Reading an antibody interface with a UPF0033 domain-containing protein

The starting design is an antibody Fv that sits against a UPF0033 domain-containing protein almost entirely through its VH loops.

Starting design: VH: QVQLVQSGAEVKKPGASVKVSCKGSGYNFENYTMHWVRQAPGQRLEWIGEIIPLFANTKYNQKFKGRVTLTVDISASTAYMELSSLRSEDTAVYYCARRDPYKGLPIWGQGTLVTVSS VL: DVVMTQSPLSLPVTPGEPASISCRSSQSLRHSKNFYRLNWYLQKPGQSPQLLIYGGSNRFSGVPDRFSGSGSGTDFTLKISRVEAEDVGVYYCMQNLELPYTFGQGTKVEIK

Target: MATQILDCIGLKCPQPSLKVTILAAKMKPGDVLEVVADCATFEKDIREWCGRAKKTLLWVREEGAKTKRIQIKF

Predicted starting complex, target first:
Amino acid sequence: MATQILDCIGLKCPQPSLKVTILAAKMKPGDVLEVVADCATFEKDIREWCGRAKKTLLWVREEGAKTKRIQIKF
Amino acid sequence: QVQLVQSGAEVKKPGASVKVSCKGSGYNFENYTMHWVRQAPGQRLEWIGEIIPLFANTKYNQKFKGRVTLTVDISASTAYMELSSLRSEDTAVYYCARRDPYKGLPIWGQGTLVTVSS
Amino acid sequence: DVVMTQSPLSLPVTPGEPASISCRSSQSLRHSKNFYRLNWYLQKPGQSPQLLIYGGSNRFSGVPDRFSGSGSGTDFTLKISRVEAEDVGVYYCMQNLELPYTFGQGTKVEIK
């Protein structure tokens, strides 16, 4: 089990969730992905992605006015 | 271990172009934004631009508008910086640096000296 | 662009003594509570910059604890509690709050 970071700062939504989709093909069961982004619908897009992909959203943390960090367990 | 290895030094004439490569290893190349920074002899470090892999989103320092192009080859884990219409004042060491969302620019390549002389 | 101003620009030191470098930005670098988009680098002669401090006060992995960063808003300080010979080089502050990222002029630390 490993934690990977995906730096999505500066991407327009829904690009962070699209990157998560692509990276998911390389993730192993039990891996944790930490995604960091600053676009407006980021959290909503990731919550929807987790529901569709049946992956666990571990937590969301806010940093500053726009930036959020989200961990997903695969 | 995370490492960025750049192409070797270049000597160019004014008006030419140069393309510097930066190969990343020890990490998932597509997960991190790559930045480019230069340092002319005796001068402070100067940010050139950034490229976000996968979607190839770029942002450039306006000082270089129209002369710099950043690209990536994800399958080769390599970023490229091309600077055109070279002038003598473009003589500098050019660095790639991998952005971290918390730690700024923690990982730097070894630098590529580009000398522009007639 | 955010202007970064360092002082002093030259800092001769005696090994074993403390050193202090100041960095001022033209606007607040606050990102969140106790986290500033302000980083400190050391560039040893002939080498790439190496990260010492990020977020205003957090030491990067492997950086000796004699290095510390402090400050808030627009005023930041890098301190070396006891300078060693291997600490010579040029120190830069960098802001990464806004593009373009900008660096201070550098502070050359050398043994006198």
């Amino acid at each position: 089990m490993a934690t990977q970071i995906l730096d999505c700062i500066g991407l327009k939504c829904p690009q962070p969730s699209l990157k998560v989709t692509i990276l998911a093909a390389k993730m192993k069961p039990g891996d944790v992905l930490e995604v960091v982004a600053d676009c407006a619908t980021f959290e909503k897009d990731i919550r929807e992605w987790c529901g569709r992909a049946k992956k666990t959203l571990l937590w969301v943390r806010e940093e500053g006015a726009k930036t959020k960090r989200i961990q997903i367990k695969f | 271990q995370v490492q960025l290895v750049q192409s070797g030094a270049e000597v160019k004439k004014p008006g030419a172009s140069v393309k510097v490569s930066c190969k990343g290893s020890g990490y998932n190349f597509e997960n991190y934004t790559m930045h480019w920074v230069r340092q002319a002899p005796g001068q402070r470090l100067e940010w050139i631009g950034e490229i976000i892999p996968l979607f190839a989103n770029t942002k450039y320092n306006q000082k270089f508008k129209g002369r710099v192009t950043l690209t990536v080859d994800i399958s080769a884990s390599t970023a490229y910086m091309e600077l055109s219409s070279l002038r003598s004042e473009d003589t500098a060491v050019y660095y790639c640096a991998r952005r971290d969302p918390y730690k700024g620019l923690p990982i730097w390549g070894q630098g590529t000296l580009v000398t522009v002389s007639s | 662009d955010v202007v970064m101003t360092q002082s002093p620009l030259s800092l001769p030191v005696t090994p074993g003594e403390p050193a202090s470098i100041s960095c001022r930005s033209s606007q607040s670098l606050r990102h969140s509570k106790n986290f500033y988009r302000l980083n400190w680098y050391l560039q040893k002669p002939g080498q790439s910059p190496q990260l010492l401090i990020y977020g205003g006060s957090n030491r990067f992995s492997g950086v000796p604890d004699r290095f510390s960063g402090s400050g808030s808003g627009t005023d930041f300080t890098l301190k070396i509690s006891r300078v060693e010979a291997e600490d010579v080089g040029v120190y830069y502050c960098m802001q990464n709050l806004e593009l373009p990222y900008t660096f201070g002029q550098g502070t050359k630390v050398e043994i006198k």

Every structure and effect described here comes from computation, and none has experimental confirmation. Numbering runs sequentially along each chain; binder residues are marked VH or VL, and all others belong to the target.

CDR-H1 lies along the target strand from Q4 to D7, while CDR-H2 covers L11 and the helix bearing K19. In CDR-H3, VH R99 pairs with target D7, and VH P101 and VH Y102 rest on the strands. VL H31 touches target E63. This design is the first reference, meaning the best so far, from which each variant is made and against which it is judged.

1. VH N31F/P101T. VH N31 hydrogen-bonds to the backbone of target I5 and D7 and touches L6; VH P101 rests on I5, D7 and V36. The pair is predicted to disfavor binding. The phenylalanine reaches target L23 and L33 but gives up the I5 hydrogen bond, while the threonine gains a backbone bond to D7 and leaves I5. Added hydrophobic contact apparently fails to cover the losses.

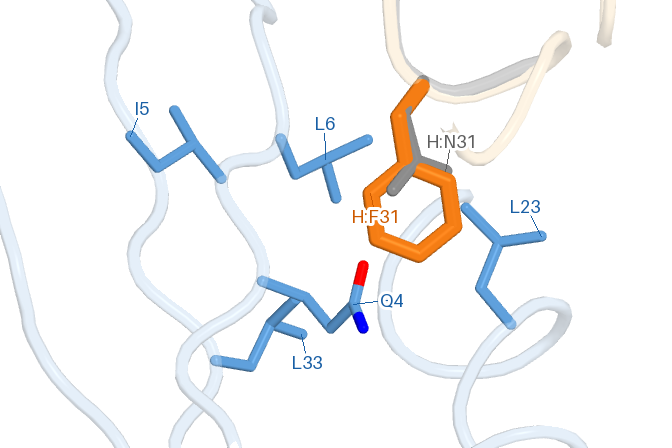
VH N31F beside target Q4, I5, L6, L23 and L33, with the old side chain gray, the new one orange and target residues blue. Each close-up shows one of several predicted models, with close polar atoms joined by dashes; the text follows the consensus of the predictions, so the two can differ.

2. VH P101V alone replaces the proline lying on target I5, D7 and V36. The variant is modelled to bind worse. Valine keeps D7 and V36 but loses I5, and VH Y32 and VH Y102 also lose packing, suggesting that the rigid proline ring helps seat nearby residues.

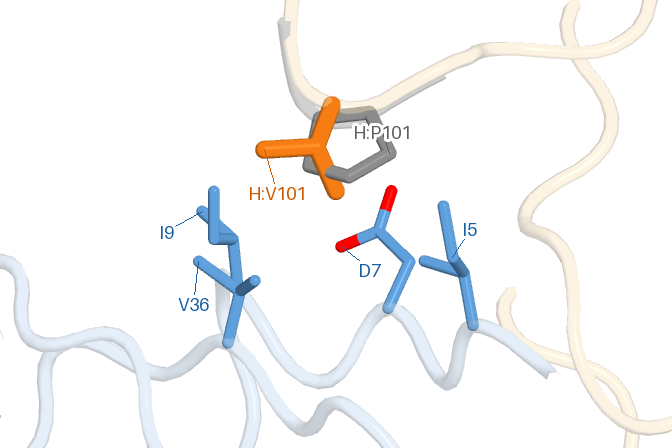
VH P101V with target I5, D7, I9 and V36.

3. VH F55L/P101V repeats that change and trims the ring covering target L11, Q15, L18 and K19. This is a large predicted loss for binding. No reliable pose emerges, so contacts cannot explain why the pair fares worse than the valine alone.

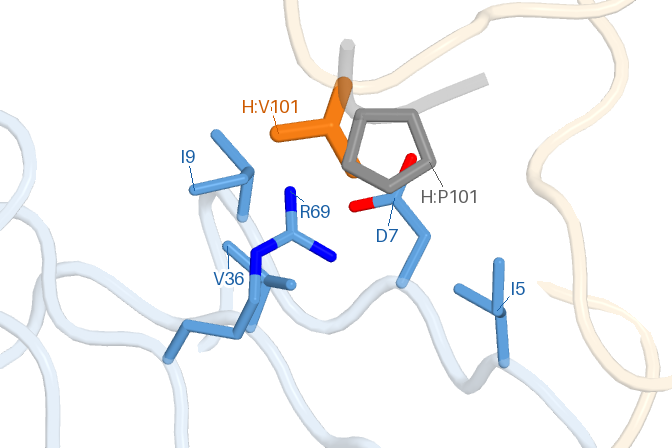
VH P101V near target I5, D7, V36 and R69.

4. VH N31F/F55W enlarges both the asparagine bonded to target I5 and the ring against the target helix. It is expected to weaken binding greatly. The complex cannot be placed with confidence; crowding at either site is one possible cause.

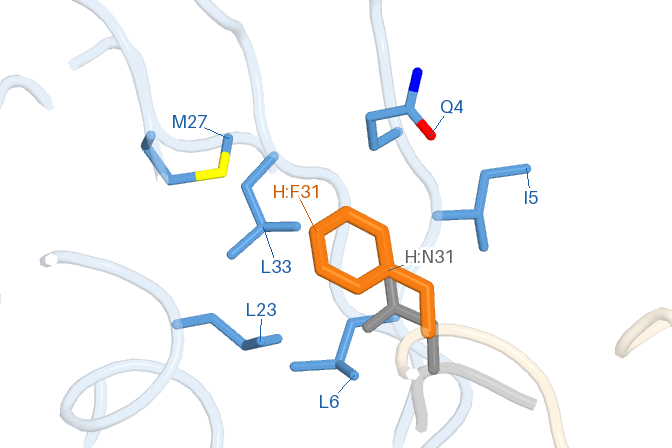
VH N31F among target Q4, I5, L6 and L23.

5. VH E30D/I52L. VH E30 forms a salt bridge with target K26 and a backbone hydrogen bond to K19; VH I52 touches G10 and L11. The prediction for this pair is looser binding. Aspartate keeps only the salt bridge, leucine trades G10 for K19, and VH F55 slips off L11 and Q15. Even conservative changes seem able to unsettle the packing.

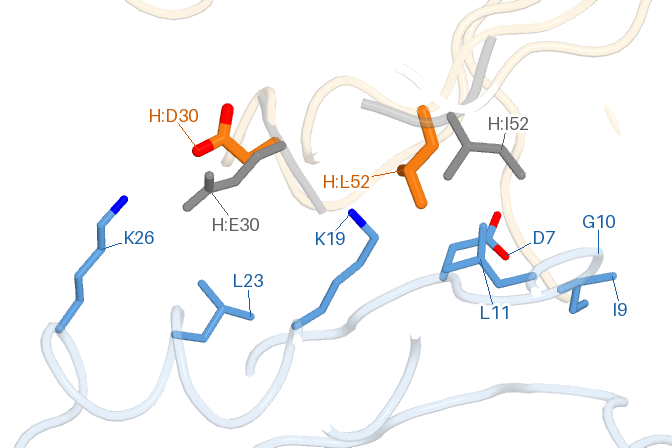
VH E30D/I52L with target G10, L11, K19 and K26.

6. VH N31G/R99Y removes the amide bonded to target I5 and the arginine that pairs with D7 and hydrogen-bonds to the I9 backbone. Its computed effect, relative to the reference, is to reduce binding sharply. The pose is uncertain, though losing polar anchors in two loops is a plausible cause.

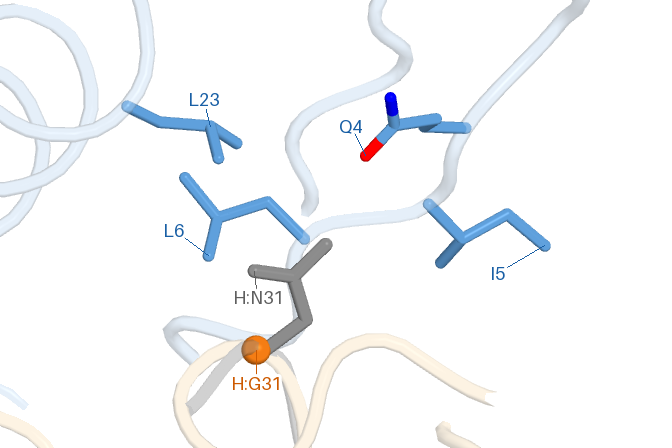
VH N31G, laid onto the reference pose, beside target Q4, I5, L6 and L23.

7. VH Y32V/L54Y. VH Y32 lies against target I5, and VH L54 against K19 and I22. Together the changes are predicted to strongly disfavor binding. Without a dependable structure, lost bulk at one site cannot be separated from added bulk at the other.

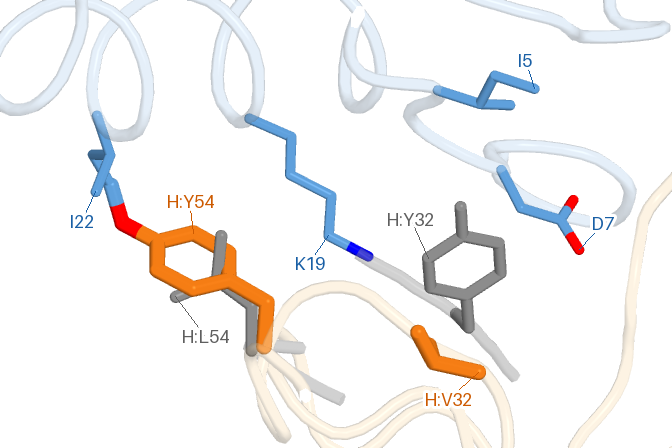
VH Y32V/L54Y with target I5, D7, K19 and I22.

8. VH N28D/P101L alters the asparagine bonded to target Q4 and the proline on I5, D7 and V36. The variant is modelled to bind about as well, and the reference stays. Leucine trades I5 for I9, and the Q4 bond disappears along with other CDR-H1 contacts. New hydrogen bonds, from VH N57 to Q15 and VH Y102 to E63, may compensate.

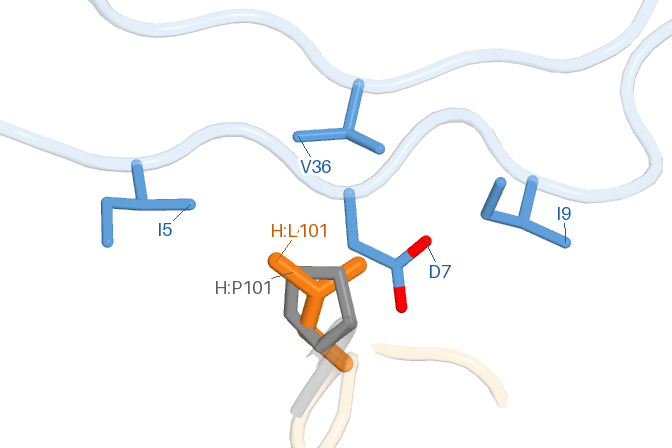
VH P101L with target I5, D7, I9 and V36.

9. VH F55N puts a small polar amide in place of the ring on target L11, Q15, L18 and K19. It is a large computed loss for binding. No clear pose results, but this isolated change suggests that the patch needs a hydrophobic partner.

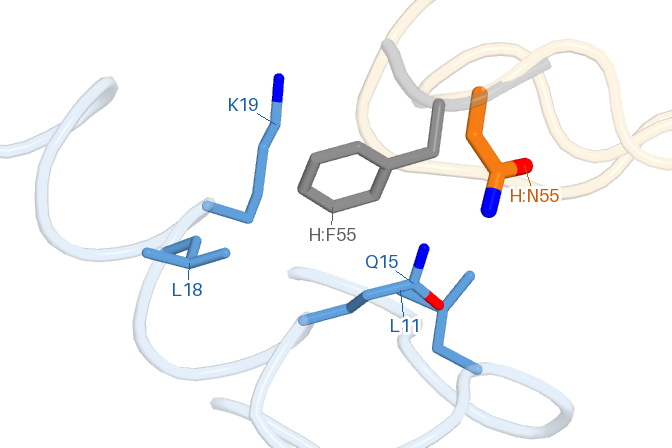
VH F55N facing target L11, Q15, L18 and K19.

10. VH T33D/R99H. VH T33 only grazes target D7, while VH R99 forms a salt bridge with it. The pair is expected to weaken binding severely. The geometry is unresolved, but adding an acid and removing a positive charge beside D7 probably turns attraction into repulsion.

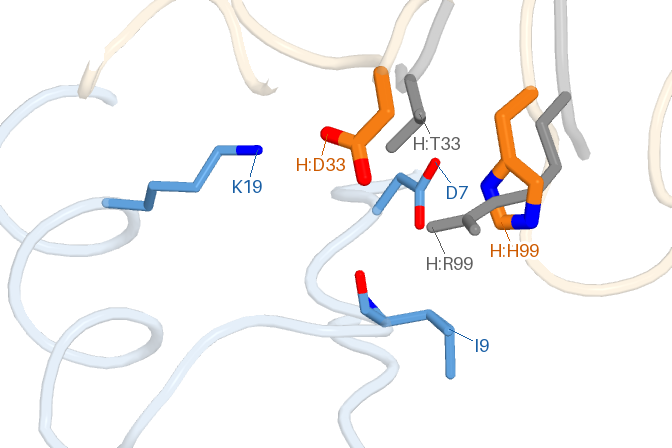
VH T33D/R99H with target D7, I9 and K19.

11. VH I52D places an acid where isoleucine touches target G10 and L11. The prediction here is tighter binding, and this variant becomes the reference. Aspartate retains L11 and forms a salt bridge with K19, while VH N57 bonds to Q15 and VH K59 to the G10 backbone. Matching the lysine's charge is the likely benefit.

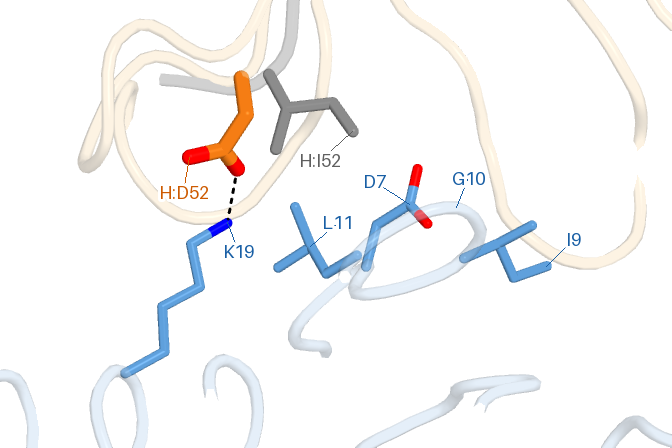
VH I52D beside target G10, L11 and K19.

12. VH D52Y/R99M replaces the salt-bridge partners of target K19 and D7 with uncharged residues. The computed effect is to reduce binding far below the reference. No trustworthy pose is available, although neither replacement could preserve its charge pair.

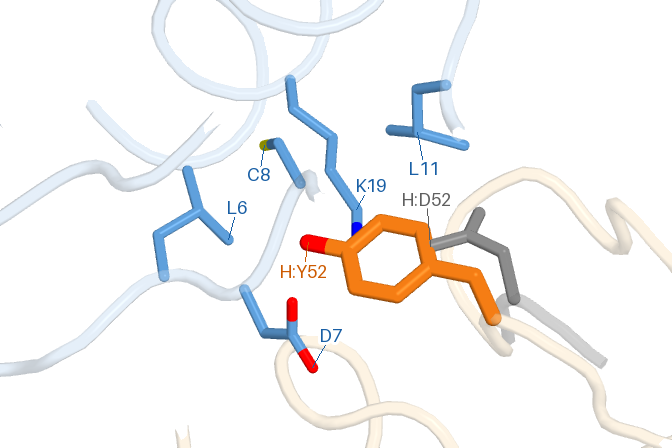
VH D52Y, laid onto the reference pose, near target D7, L11 and K19.

13. VH R99K/Y102F changes the arginine holding target D7 and the I9 backbone, and the tyrosine resting on R69. The pair is predicted to disfavor binding. Lysine keeps the salt bridge but loses the I9 bond, while phenylalanine spreads over V36, E63, T67 and R69. Charge alone may not replace arginine's branched hydrogen-bonding group, though the changes are not separated.

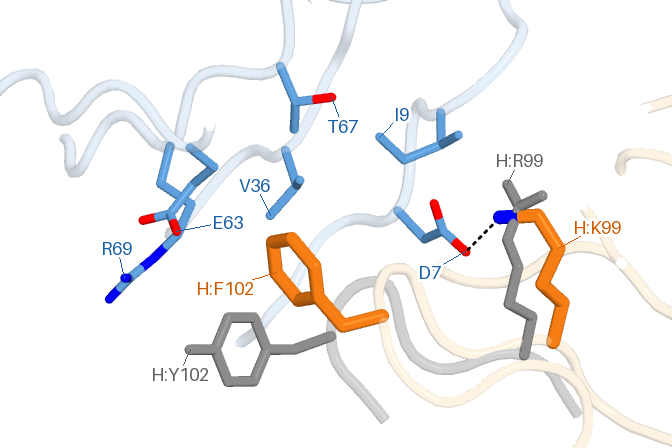
VH R99K/Y102F with target D7, I9, V36, E63, T67 and R69.

14. VH F55L/K103I. VH F55 covers target L11, Q15, L18 and K19; VH K103 makes no lasting contact. The variant is modelled to bind better, and both changes are carried forward. Leucine keeps the ring's partners, isoleucine stays off the target, VH T33 bonds to D7, and VH L54 reaches L23. The loops may settle more closely. Since variant 3 contains the same leucine, its value cannot be judged apart from context.

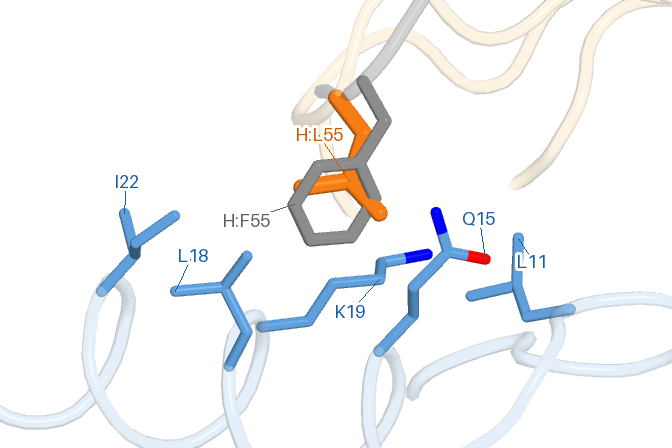
VH F55L against target L11, Q15, L18, K19 and I22.

15. VH N57H/P101I replaces an asparagine that brushes target L11 and Q15 and the proline on I5, D7 and V36. This is a large predicted loss for binding. Histidine finds no stable partner, isoleucine leaves I5 while gaining a backbone bond to D7, and VH T33 loses its D7 bond. These modest shifts do not fully explain so large a drop.

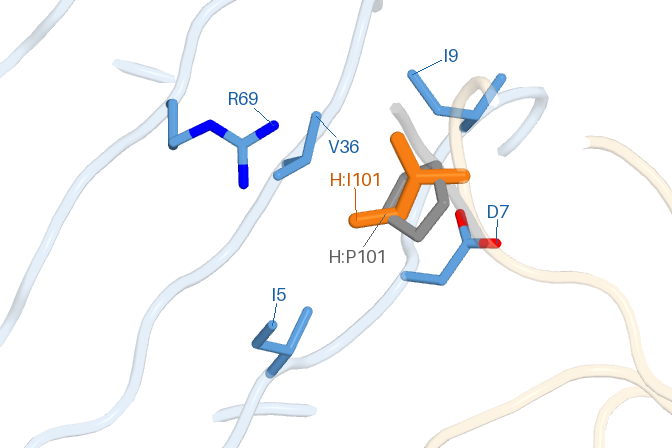
VH P101I with target I5, D7, V36 and R69.

16. VH N57V/Y102G changes two marginal contacts: VH N57 skims target L11 and Q15, and VH Y102 now skims E63 and R69. The pair is expected to improve binding and becomes the reference. Valine takes over L11 from VH L55, VH P101 gains I9 and a backbone bond to R69, and the VH T33 backbone bonds to D7. Glycine may let CDR-H3 approach more closely, but neither change can be credited alone.

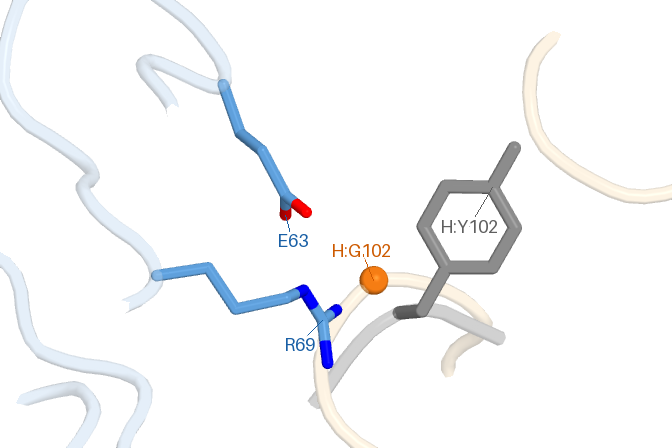
VH Y102G near target E63 and R69.

17. VH R99G strips away the side chain that pairs with target D7 and both bonds to and lies against I9. The prediction is much looser binding. Glycine hardly reaches D7, and the VH T33 backbone bond also goes. This single change supports reading the arginine as a central anchor.

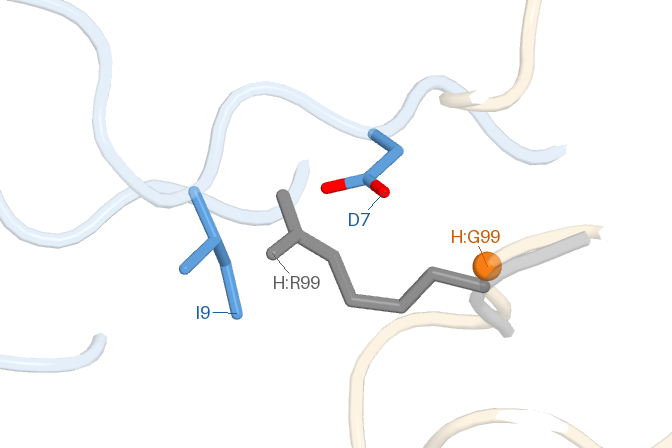
VH R99G with target D7 and I9.

18. VH L55F/V57L enlarges the leucine on target Q15, L18 and K19 and the valine on L11. Relative to the reference, the computed effect is to reduce binding. The restored ring regains L11, which VH L57 only brushes, while VH D52 and VH L54 lose packing on K19 and L23, respectively. The larger side chains may compete for room.

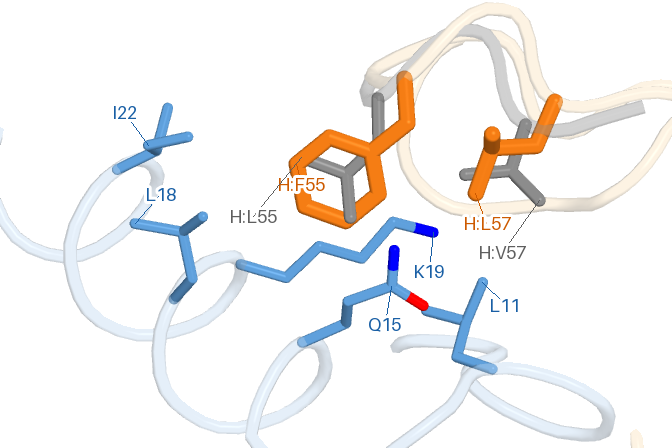
VH L55F/V57L with target L11, Q15, L18, K19 and I22.

The best design overall is variant 16, which carries VH I52D/F55L/N57V/Y102G/K103I. It is predicted to bind far better than the start, with a confidently modelled interface.

Final design: VH: QVQLVQSGAEVKKPGASVKVSCKGSGYNFENYTMHWVRQAPGQRLEWIGEIDPLLAVTKYNQKFKGRVTLTVDISASTAYMELSSLRSEDTAVYYCARRDPGIGLPIWGQGTLVTVSS VL: DVVMTQSPLSLPVTPGEPASISCRSSQSLRHSKNFYRLNWYLQKPGQSPQLLIYGGSNRFSGVPDRFSGSGSGTDFTLKISRVEAEDVGVYYCMQNLELPYTFGQGTKVEIK

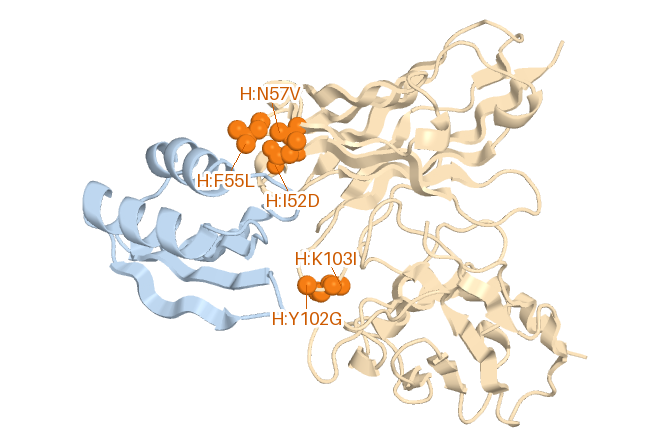
The final complex, with the target pale blue, the binder pale orange and side chains that differ from the start as orange spheres.

For this target, the predictions favor matched charges surrounded by compact hydrophobic packing. Arginine at VH 99 holds target D7 and the I9 backbone, and aspartate at VH 52 meets K19; both are supported by single changes. VH E30 adds a salt bridge to K26, while the small polar VH N31 and VH T33 hydrogen-bond along the target strand. Proline at VH 101 suits the surface formed by target I5, I9 and V36. Leucines at VH 54 and 55 cover the helix, valine at VH 57 covers L11, and VH 102 needs no ring, although these last preferences rest on combined changes.

The predictions argue against removing the charged partners of target D7 and K19, placing a small polar residue at VH 55, or putting a beta-branched one at VH 101. They also give reason for caution with new aromatic bulk in CDR-H1 and CDR-H2.